# An antibody Fv against ISG20L2

The surface in question on human ISG20L2 is a patch of helices and loops where basic side chains mingle with aromatic and aliphatic ones. The binder is an antibody Fv. All structures and outcomes here are computational estimates, and none has been measured.

Target sequence: PRKMVAIDCEMVGTGPKGHVSSLARCSIVNYNGDVLYDEYILPPCHIVDYRTRWSGIRKQHMVNATPFKIARGQILKILTGKIVVGHAIHNDFKALQYFHPKSLTRDTSHIPPLNRKADCPENATMSLKHLTKKLLNRDIQVGKSGHSSVEDAQATMELYKLVEVEWEEHLARNPP

Starting design: VH: QVQLVQSGAEVKKPGASVKVSCKASGYTFTDYYMHWVRQAPGQGLEWVGWINPDSGDTFYAQKFRGRVTMTRDTSISTAYMELSRLRSDDTAVYYCARGDWSYGYEFDLWGRGTLVTVSS VL: QAVLTQPPSVSGAPGQRVTISCTGSSSNIGAGYDVHWYQQLPGTAPKLLIYDNSNRPSGVPDRFSGSKSGTSASLAITGLQAEDEADYYCQSYDSSLSAWVFGGGTQLTVL

Structure prediction before any mutation:
């Protein structure tokens, strides 16, 4: 297996009126989709809005959650030196207060060949749910109980594999 | 002066309850978690649980669940720990300690301790 | 049994160096959680001595130092003085227990 992982995060609302997005769950899978990390994470500020409908985060998840400082250290140790795949991954890195090197980052929301395979405009930003349904014939994020970051990370890795050879060659010719 | 002032020593019989108080001064009470740690005579430190004074949320070590209740009164900057169905092996000094709100942070300010003696 | 293992006692003569070990596991120190150290003088409450593995709070002399490696941590005290005679506790967080955990304590005797 290559040095490649996929990450997905769930956020809750902190700060004034709950408008700041803070990390509350993170899942990391390897190339084969095996779970390397999956933790609920306690933000360093008070949670104003759990955003449960989308995040799946409830108050009880936070009672024993790993503090952000510690979780961040654990996550960064896993990511260091690896190609990291995500969907709209900038938001994940912002919530981690960390930005992985661009040359080692793969964002399935911004890969024109992936959009093309899904019969979508090459420069459109398509949702993970849409791409997964079109290209993997799977429904993710089903219901109103919130997303599963493990499920989403696994789907993200599978999507990247569909274009991996083409996209890695493209990036080698066109370094970021 | 940044300090935590705890209530005085208590003597209780088995089966009773005790409520220990911890009053914070010199800092913003709701900005920090309050932890409770106990120390039986001649023994080491044992973490009991925490309360977030801002939200009132609590978390207790498994050993104490069902017997401990932590509360606070933000208007007087005071945290409380109540332990019920006391046994002789609950005899200990009970400390309150301030920590930053997340796991993994140090306890940088301690009360002087409250001796709770449980004897028949 | 304490989750973090410390020697029950150590001793040294004035001016000497002693170390106190703190051995954990993959669910605490080995998982990346920081180690904090507390000094407890006879008849007093614990006092923070070292935080985040190696940092000293204001007022703690630089003869106290800490380190962490793998699943273990160490507190070093150089230039021993009589007032260093105390109990020393390490502390970390354990993810499998969902709890702050302390070492069993080390009684330092200054000869």
């Amino acid at each position: 297996p290559r040095k490649m992982v996929a990450i997905d995060c769930e956020m809750v609302g902190t700060g004034p009126k709950g408008h700041v997005s803070s990390l509350a769950r993170c899942s990391i899978v390897n190339y084969n989709g095996d779970v390397l990390y999956d933790e609920y994470i306690l933000p360093p500020c008070h949670i104003v809005d759990y955003r449960t409908r989308w995040s799946g985060i409830r108050k009880q998840h936070m009672v024993n959650a790993t503090p952000f400082k510690i979780a961040r250290g654990q996550i960064l140790k896993i990511l260091t030196g690896k190609i990291v795949v995500g969907h709209a991954i900038h938001n994940d890195f912002k919530a981690l207060q960390y930005f992985h090197p661009k040359s080692l980052t793969r964002d399935t929301s911004h890969i024109p060949p992936l959009n093309r395979k899904a019969d979508c405009p090459e420069n459109a930003t398509m949702s993970l749910k849409h791409l997964t349904k079109k290209l993997l014939n799977r429904d993710i994020q089903v219901g109103k109980s919130g997303h599963s970051s493990v499920e989403d990370a696994q789907a993200t890795m599978e999507l990247y594999k569909l274009v991996e050879v083409e996209w890695e060659e493209h990036l080698a010719r066109n370094p970021p | 002066q940044v300090q935590l002032v705890q209530s005085g020593a208590e003597v209780k019989k088995p089966g009773a309850s005790v409520k220990v108080s911890c009053k914070a001064s010199g800092y913003t009470f709701t900005d920090y978690y309050m932890h409770w740690v106990r120390q039986a005579p001649g023994q080491g430190l044992e973490w009991v649980g925490w309360i977030n004074p801002d939200s009132g949320d609590t978390f207790y070590a498994q050993k104490f669940r069902g017997r401990v209740t932590m509360t606070r009164d933000t208007s007087i900057s005071t945290a409380y720990m109540e332990l019920s169905r006391l046994r002789s092996d609950d005899t200990a000094v009970y400390y309150c300690a301030r920590g930053d709100w997340s796991y993994g942070y140090e306890f940088d300010l301690w009360g002087r301790g409250t001796l709770v003696t449980v004897s028949s | 049994q304490a989750v973090l293992t410390q020697p029950p006692s150590v001793s040294g003569a004035p001016g000497q160096r002693v170390t106190i070990s703190c051995t954990g596991s993959s669910s605490n120190i080995g998982a990346g959680y920081d180690v904090h150290w507390y000094q407890q003088l006879p008849g007093t409450a614990p006092k923070l001595l070292i935080y985040d593995n190696s940092n000293r709070p204001s007022g703690v002399p630089d003869r106290f130092s800490g380190s962490k490696s793998g699943t273990s941590a160490s507190l070093a005290i150089t230039g021993l003085q009589a007032e260093d005679e105390a109990d020393y506790y390490c502390q970390s967080y354990d993810s499998s227990l969902s709890a702050w955990v302390f070492g069993g304590g080390t009684q330092l005797t200054v000869l």

Numbering is sequential along each chain and follows no antibody scheme. Binder residues are marked heavy or light, and all others belong to the target. Each trial mutates the incumbent, the best design so far, and is compared with it.

## Trial 1: glycine in place of heavy Asp57, aspartate in place of heavy Ser102

These positions lie in CDR-H2 and CDR-H3, respectively. The starting design has no reliable placement on the target, so their contacts are unknown. The mutations are a probable wash, with predicted binding equally poor. The variant cannot be placed either, and the start remains the incumbent.

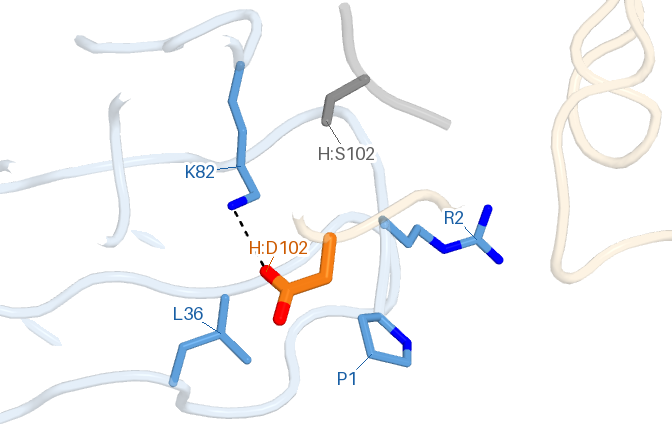
Aspartate (orange) in place of heavy Ser102 (gray), with target Arg2, Leu36 and Lys82 (blue) and the old binder laid onto the new pose. Throughout, dashed lines are the polar contacts of just the one model drawn; the discussion ignores those that don't recur across predictions.

## Trial 2: glycine in place of heavy Asp57, glutamate in place of heavy Arg65, tyrosine in place of heavy Trp101

The old residues, in CDR-H2, the framework and CDR-H3, have no assignable contacts. This variant is predicted to gain a great deal of affinity and becomes the incumbent. A credible complex appears, with heavy Tyr101 against Lys94. Neither other new residue touches the target consistently, but no mutation can be credited alone.

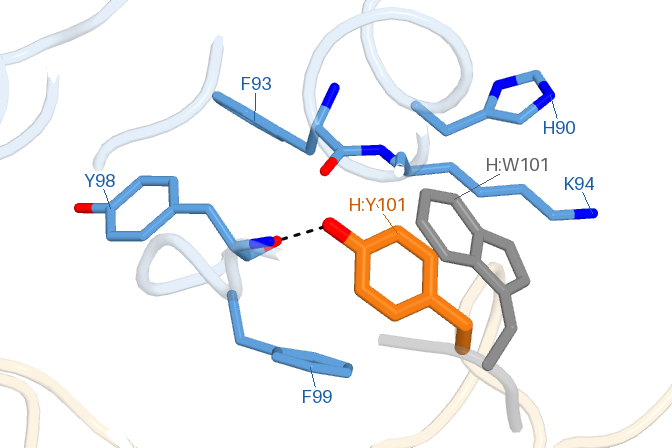
Tyrosine in place of heavy Trp101, with target His90, Lys94 and Phe99, binders superposed.

## Trial 3: lysine in place of heavy Trp50, tryptophan in place of heavy Gly104, arginine in place of light Ala31

Heavy Trp50 (CDR-H2) rests on Gln97, heavy Gly104 (CDR-H3) grazes Lys102, and light Ala31 (CDR-L1) brushes Pro101 and Leu104. Predicted affinity shows a steep decline from the incumbent. No dependable pose survives. Added positive charge may suit this basic patch poorly, or the tryptophan may crowd its loop.

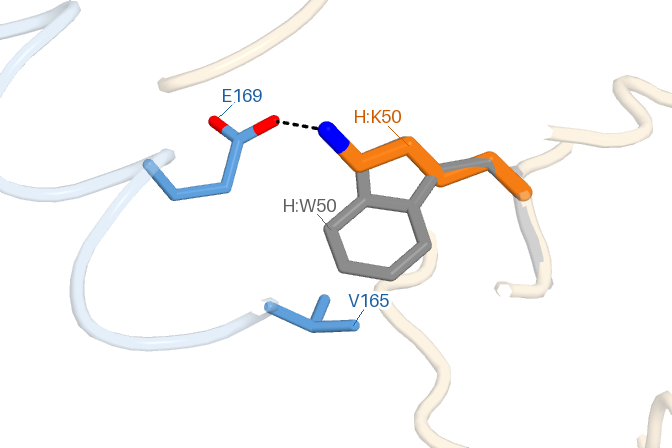
Lysine in place of heavy Trp50, with target Val165 and Glu169, binders superposed.

## Trial 4: aspartate in place of heavy Asn52, arginine in place of heavy Glu65, glutamate in place of light Ser98

Heavy Asn52 (CDR-H2) just reaches Lys94, light Ser98 (CDR-L3) just reaches Arg72, and heavy Glu65 has no regular partner. Modelled affinity following these mutations is roughly maintained, so the incumbent stays. Heavy Asp52 and the unchanged heavy Asp54 form salt bridges with Lys94, as light Glu98 does with Arg72. Perhaps desolvating the charges, or restoring heavy Arg65, offsets their benefit.

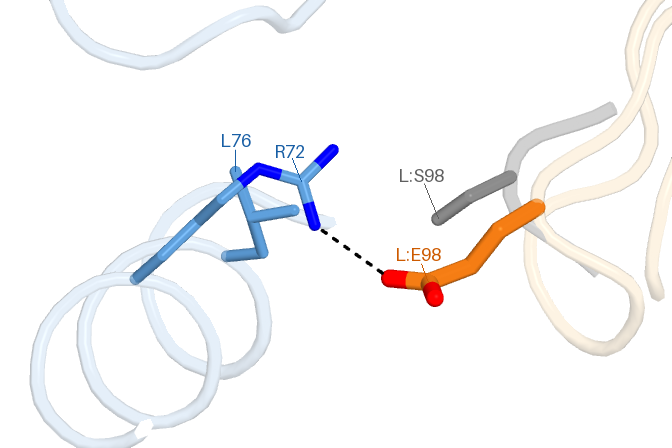
Glutamate in place of light Ser98, with target Arg72 and Leu76.

## Trial 5: aspartate in place of heavy Asn52, tryptophan in place of heavy Tyr105, glutamate in place of light Ser98

Heavy Tyr105 (CDR-H3) lies against Phe99 and Lys102 and hydrogen-bonds to the His100 backbone; the other old residues skim Lys94 and Arg72. Predicted affinity goes down sharply, and the placement becomes uncertain. Both acids are tolerated in trial 4, so suspicion falls on tryptophan, which is bulkier and lacks tyrosine's hydroxyl.

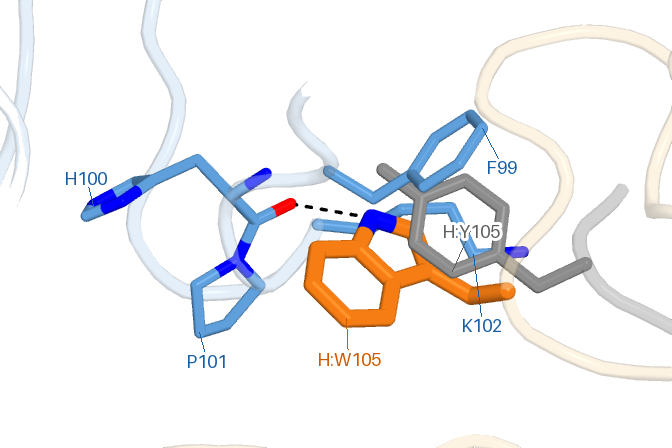
Tryptophan in place of heavy Tyr105, with target Phe99, His100, Pro101 and Lys102.

## Trial 6: tyrosine in place of light Asp34, glutamate in place of light Ser98

Light Asp34 (CDR-L1) makes slight contact with Lys102, as light Ser98 does with Arg72. In this binder, the pair greatly reduces predicted binding. There are no trustworthy contacts to inspect, but since the glutamate is tolerated elsewhere, losing an acid near Lys102 is a plausible cause.

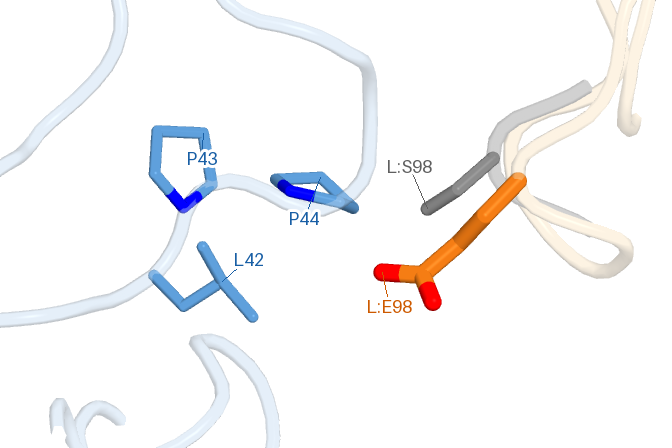
Glutamate in place of light Ser98, with target Leu42, Pro43 and Pro44, binders superposed.

## Trial 7: arginine in place of heavy Glu65, leucine in place of heavy Asp100, glutamate in place of light Ser98

Neither heavy Glu65 nor heavy Asp100 (CDR-H3) holds a target contact, while light Ser98 grazes Arg72. The computed effect on binding is a probable impairment, and a large one, with no settled pose. Trial 4 tolerates the other mutations, which implicates the leucine. The aspartate may help shape its loop.

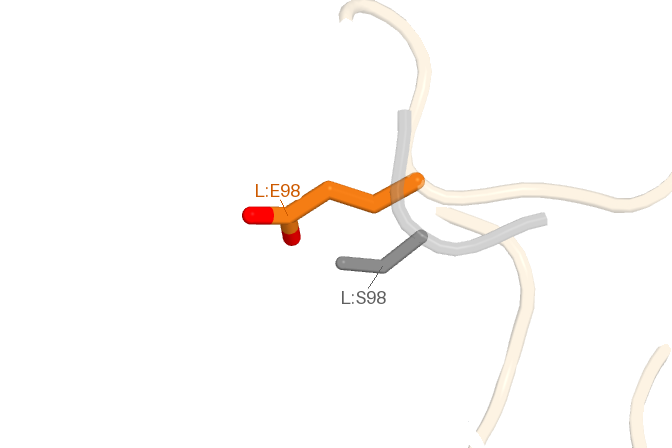
Glutamate in place of light Ser98, binders superposed, with no target residue near enough to draw.

## Trial 8: aspartate in place of heavy Asn52, phenylalanine in place of heavy Tyr103 and light Ser95, glutamate in place of light Ser98

Heavy Tyr103 (CDR-H3) brushes Lys102 and light Ser95 (CDR-L3) brushes Thr80; the others skim Lys94 and Arg72. The variant gains predicted affinity and is carried forward. The salt bridges of trial 4 return, heavy Phe103 and light Asp52 (CDR-L2) press against Lys102, and light Phe95 covers Thr80. Closer packing may explain the advance, though this design also differs from trial 4 in keeping heavy Glu65.

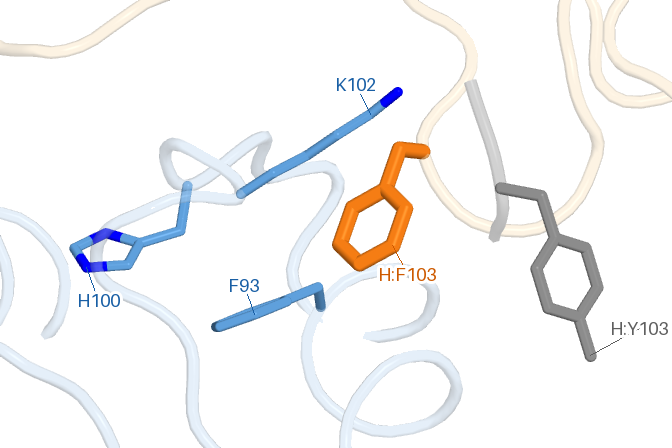
Phenylalanine in place of heavy Tyr103, with target Phe93, His100 and Lys102, binders superposed.

## Trial 9: glycine in place of heavy Asp100, tyrosine in place of heavy Phe103, serine in place of light Phe95

The phenylalanines rest on Lys102 and Thr80, and heavy Asp100 still lacks a target partner. Expected affinity declines steeply from the incumbent, and the pose is no longer credible. The reversions alone would nearly recreate trial 4, so losing the aspartate again seems the likeliest cause.

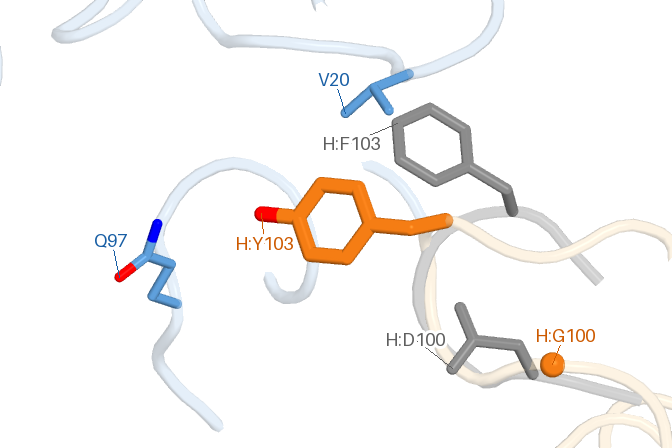
Tyrosine in place of heavy Phe103 and glycine in place of heavy Asp100, with target Val20 and Gln97, binders superposed.

## Trial 10: tryptophan in place of heavy Phe103, tyrosine in place of light Phe95

The outgoing rings sit against Lys102 and Thr80, respectively. With the incumbent as reference, modelled affinity increases, and both mutations are kept. Light Tyr95 stays on Thr80, heavy Trp103 only grazes Phe99 and Lys102, and light Asp52 loses its packing against Lys102. These contacts do not explain the gain.

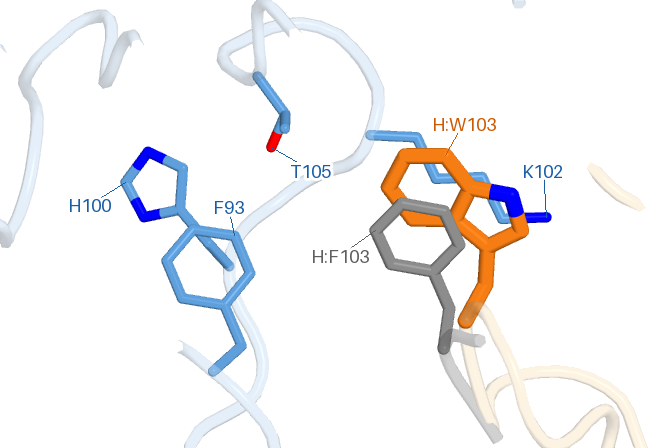
Tryptophan in place of heavy Phe103, with target Phe93, His100, Lys102 and Thr105.

## Trial 11: threonine in place of heavy Ser102, tyrosine in place of heavy Trp103

Heavy Ser102 scarcely reaches His90, and heavy Trp103 skims Phe99 and Lys102. Predicted affinity goes up, making this the incumbent. Heavy Thr102 now nestles against His90, while heavy Tyr103 lightly touches Lys102. Threonine's methyl group or the smaller ring could be responsible.

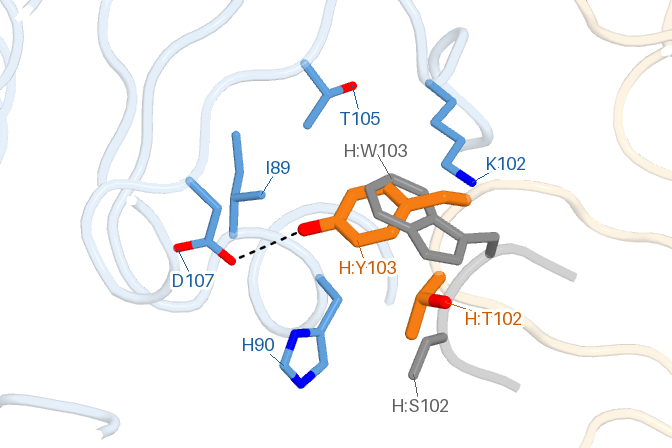
Tyrosine in place of heavy Trp103 and threonine in place of heavy Ser102, with target His90, Lys102 and Asp107.

## Trial 12: tryptophan in place of heavy Tyr105, asparagine in place of light Gly32, isoleucine in place of light Tyr93, arginine in place of light Tyr95

Heavy Tyr105 and light Tyr93 (CDR-L3) both meet Phe99, and the former hydrogen-bonds to the His100 backbone. Light Gly32 (CDR-L1) brushes Pro101 and Ser103, and light Tyr95 covers Thr80. Together, the mutations severely reduce predicted binding and leave no reliable pose. Disturbing the rings around Phe99 is a likely contributor, consistent with trial 5.

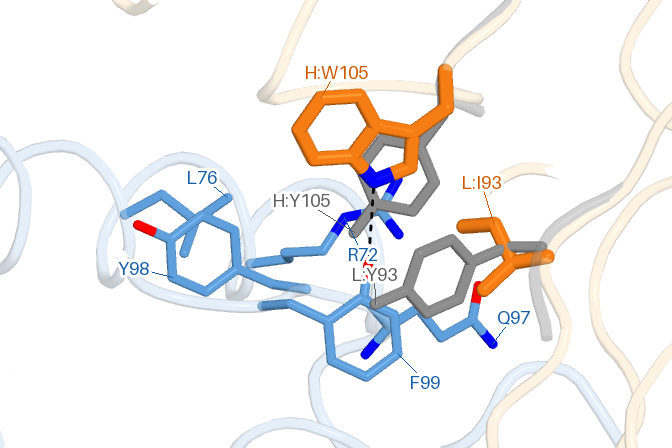
Tryptophan in place of heavy Tyr105 and isoleucine in place of light Tyr93, with target Gln97, Tyr98 and Phe99, binders superposed.

## Trial 13: threonine in place of heavy Gly57, serine in place of heavy Thr102, phenylalanine in place of light Tyr95

Heavy Gly57 has no lasting contact, heavy Thr102 meets His90, and light Tyr95 meets Thr80. The prediction is a probable wash, and the incumbent stands. The His90 and Thr80 contacts persist, suggesting that neither the methyl nor the phenolic hydroxyl is essential. Heavy Thr57 packs against Gln97 and heavy Tyr33 against Lys94, perhaps balancing the lost salt bridge from heavy Asp54.

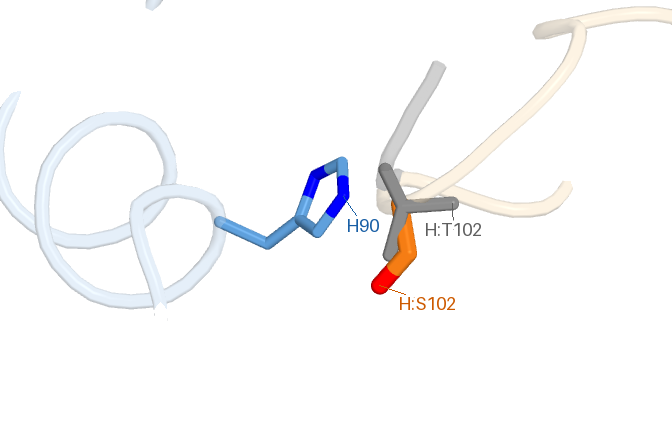
Serine in place of heavy Thr102, with target His90.

## Trial 14: asparagine in place of heavy Asp31, serine in place of heavy Thr102, alanine in place of light Gly32, tyrosine in place of light His36, isoleucine in place of light Tyr95

Heavy Asp31 (CDR-H1) and light His36 (CDR-L1) lack steady contacts. Light Gly32 grazes Pro101 and Ser103, heavy Thr102 rests on His90, and light Tyr95 on Thr80. The variant is predicted to gain affinity and takes over as incumbent.

Light Ala32 fits against Pro101 and Leu104, heavy Ser102 keeps His90, and light Ile95 only brushes Thr80 and Tyr98. The remaining mutations add no contact. Alanine's methyl may fill a small hydrophobic gap, though its effect is not isolated.

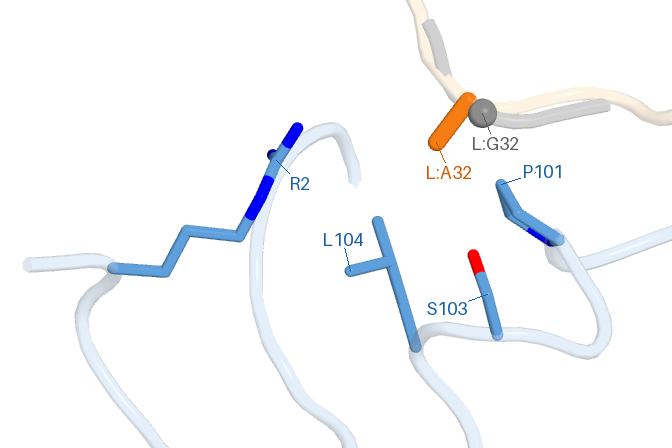
Alanine in place of light Gly32, with target Pro101, Ser103 and Leu104.

## Trial 15: leucine in place of heavy Trp50

Heavy Trp50 now spans Gln97 and Phe99. Computed affinity declines from the incumbent, so tryptophan stays. Leucine reaches only Phe99. New contacts elsewhere (heavy Phe59 on Gln97, heavy Asp54 packing against Lys94, and a hydrogen bond from heavy Tyr103 to Asp107) do not compensate. The broad indole probably covers this surface better.

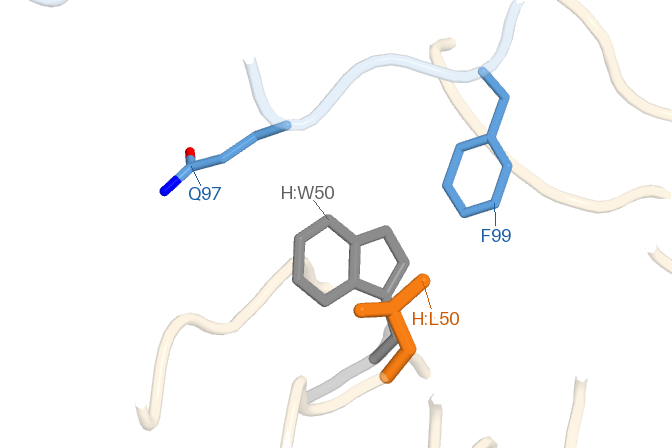
Leucine in place of heavy Trp50, with target Gln97 and Phe99.

## What the target wants

The best design comes from trial 14 and is predicted to bind far better than the start. It carries heavy Asn31, Asp52, Gly57, Glu65 and Tyr101, and light Ala32, Tyr36, Ile95 and Glu98.

Final design: VH: QVQLVQSGAEVKKPGASVKVSCKASGYTFTNYYMHWVRQAPGQGLEWVGWIDPDSGGTFYAQKFEGRVTMTRDTSISTAYMELSRLRSDDTAVYYCARGDYSYGYEFDLWGRGTLVTVSS VL: QAVLTQPPSVSGAPGQRVTISCTGSSSNIGAAYDVYWYQQLPGTAPKLLIYDNSNRPSGVPDRFSGSKSGTSASLAITGLQAEDEADYYCQSYDISLEAWVFGGGTQLTVL

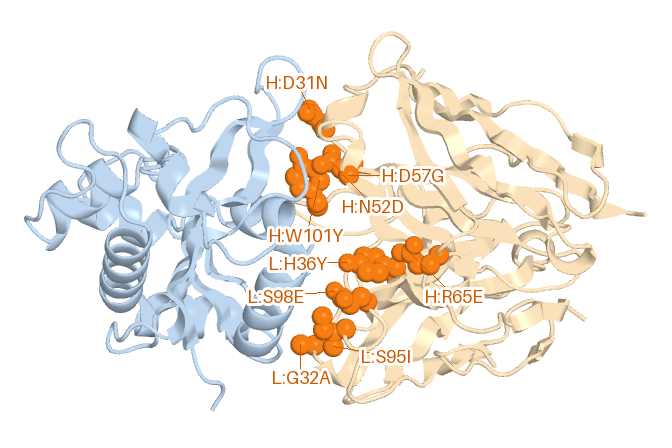
The final complex, with the target pale blue, the binder pale orange and side chains that differ from the start as orange spheres.

The predictions favor an aromatic enclosure for target Phe99, built from heavy Tyr33, Trp50 and Tyr105 and light Tyr33, Tyr93 and Trp100. Heavy Tyr105 and light Tyr33 also hydrogen-bond to the backbone of that target loop.

Around this core, the favored design sets acids against bases: heavy Asp52 and Asp54 at target Lys94, light Glu98 at Arg72, and light Asp52 at Lys102. New salt bridges do not guarantee a predicted gain, however. Heavy Tyr101 adds packing on Lys94, and small side chains suit heavy position 102, beside His90, and light position 32, beside Pro101 and Leu104. Heavy position 103 accepts several aromatics, and light position 95 takes a ring or isoleucine.

The predictions most directly disfavor shrinking heavy Trp50 to leucine. Combined mutations also caution against enlarging heavy Tyr105, adding positive charge at the interface, and removing light Asp34 or heavy Asp100, even though the latter has no steady contact with the target.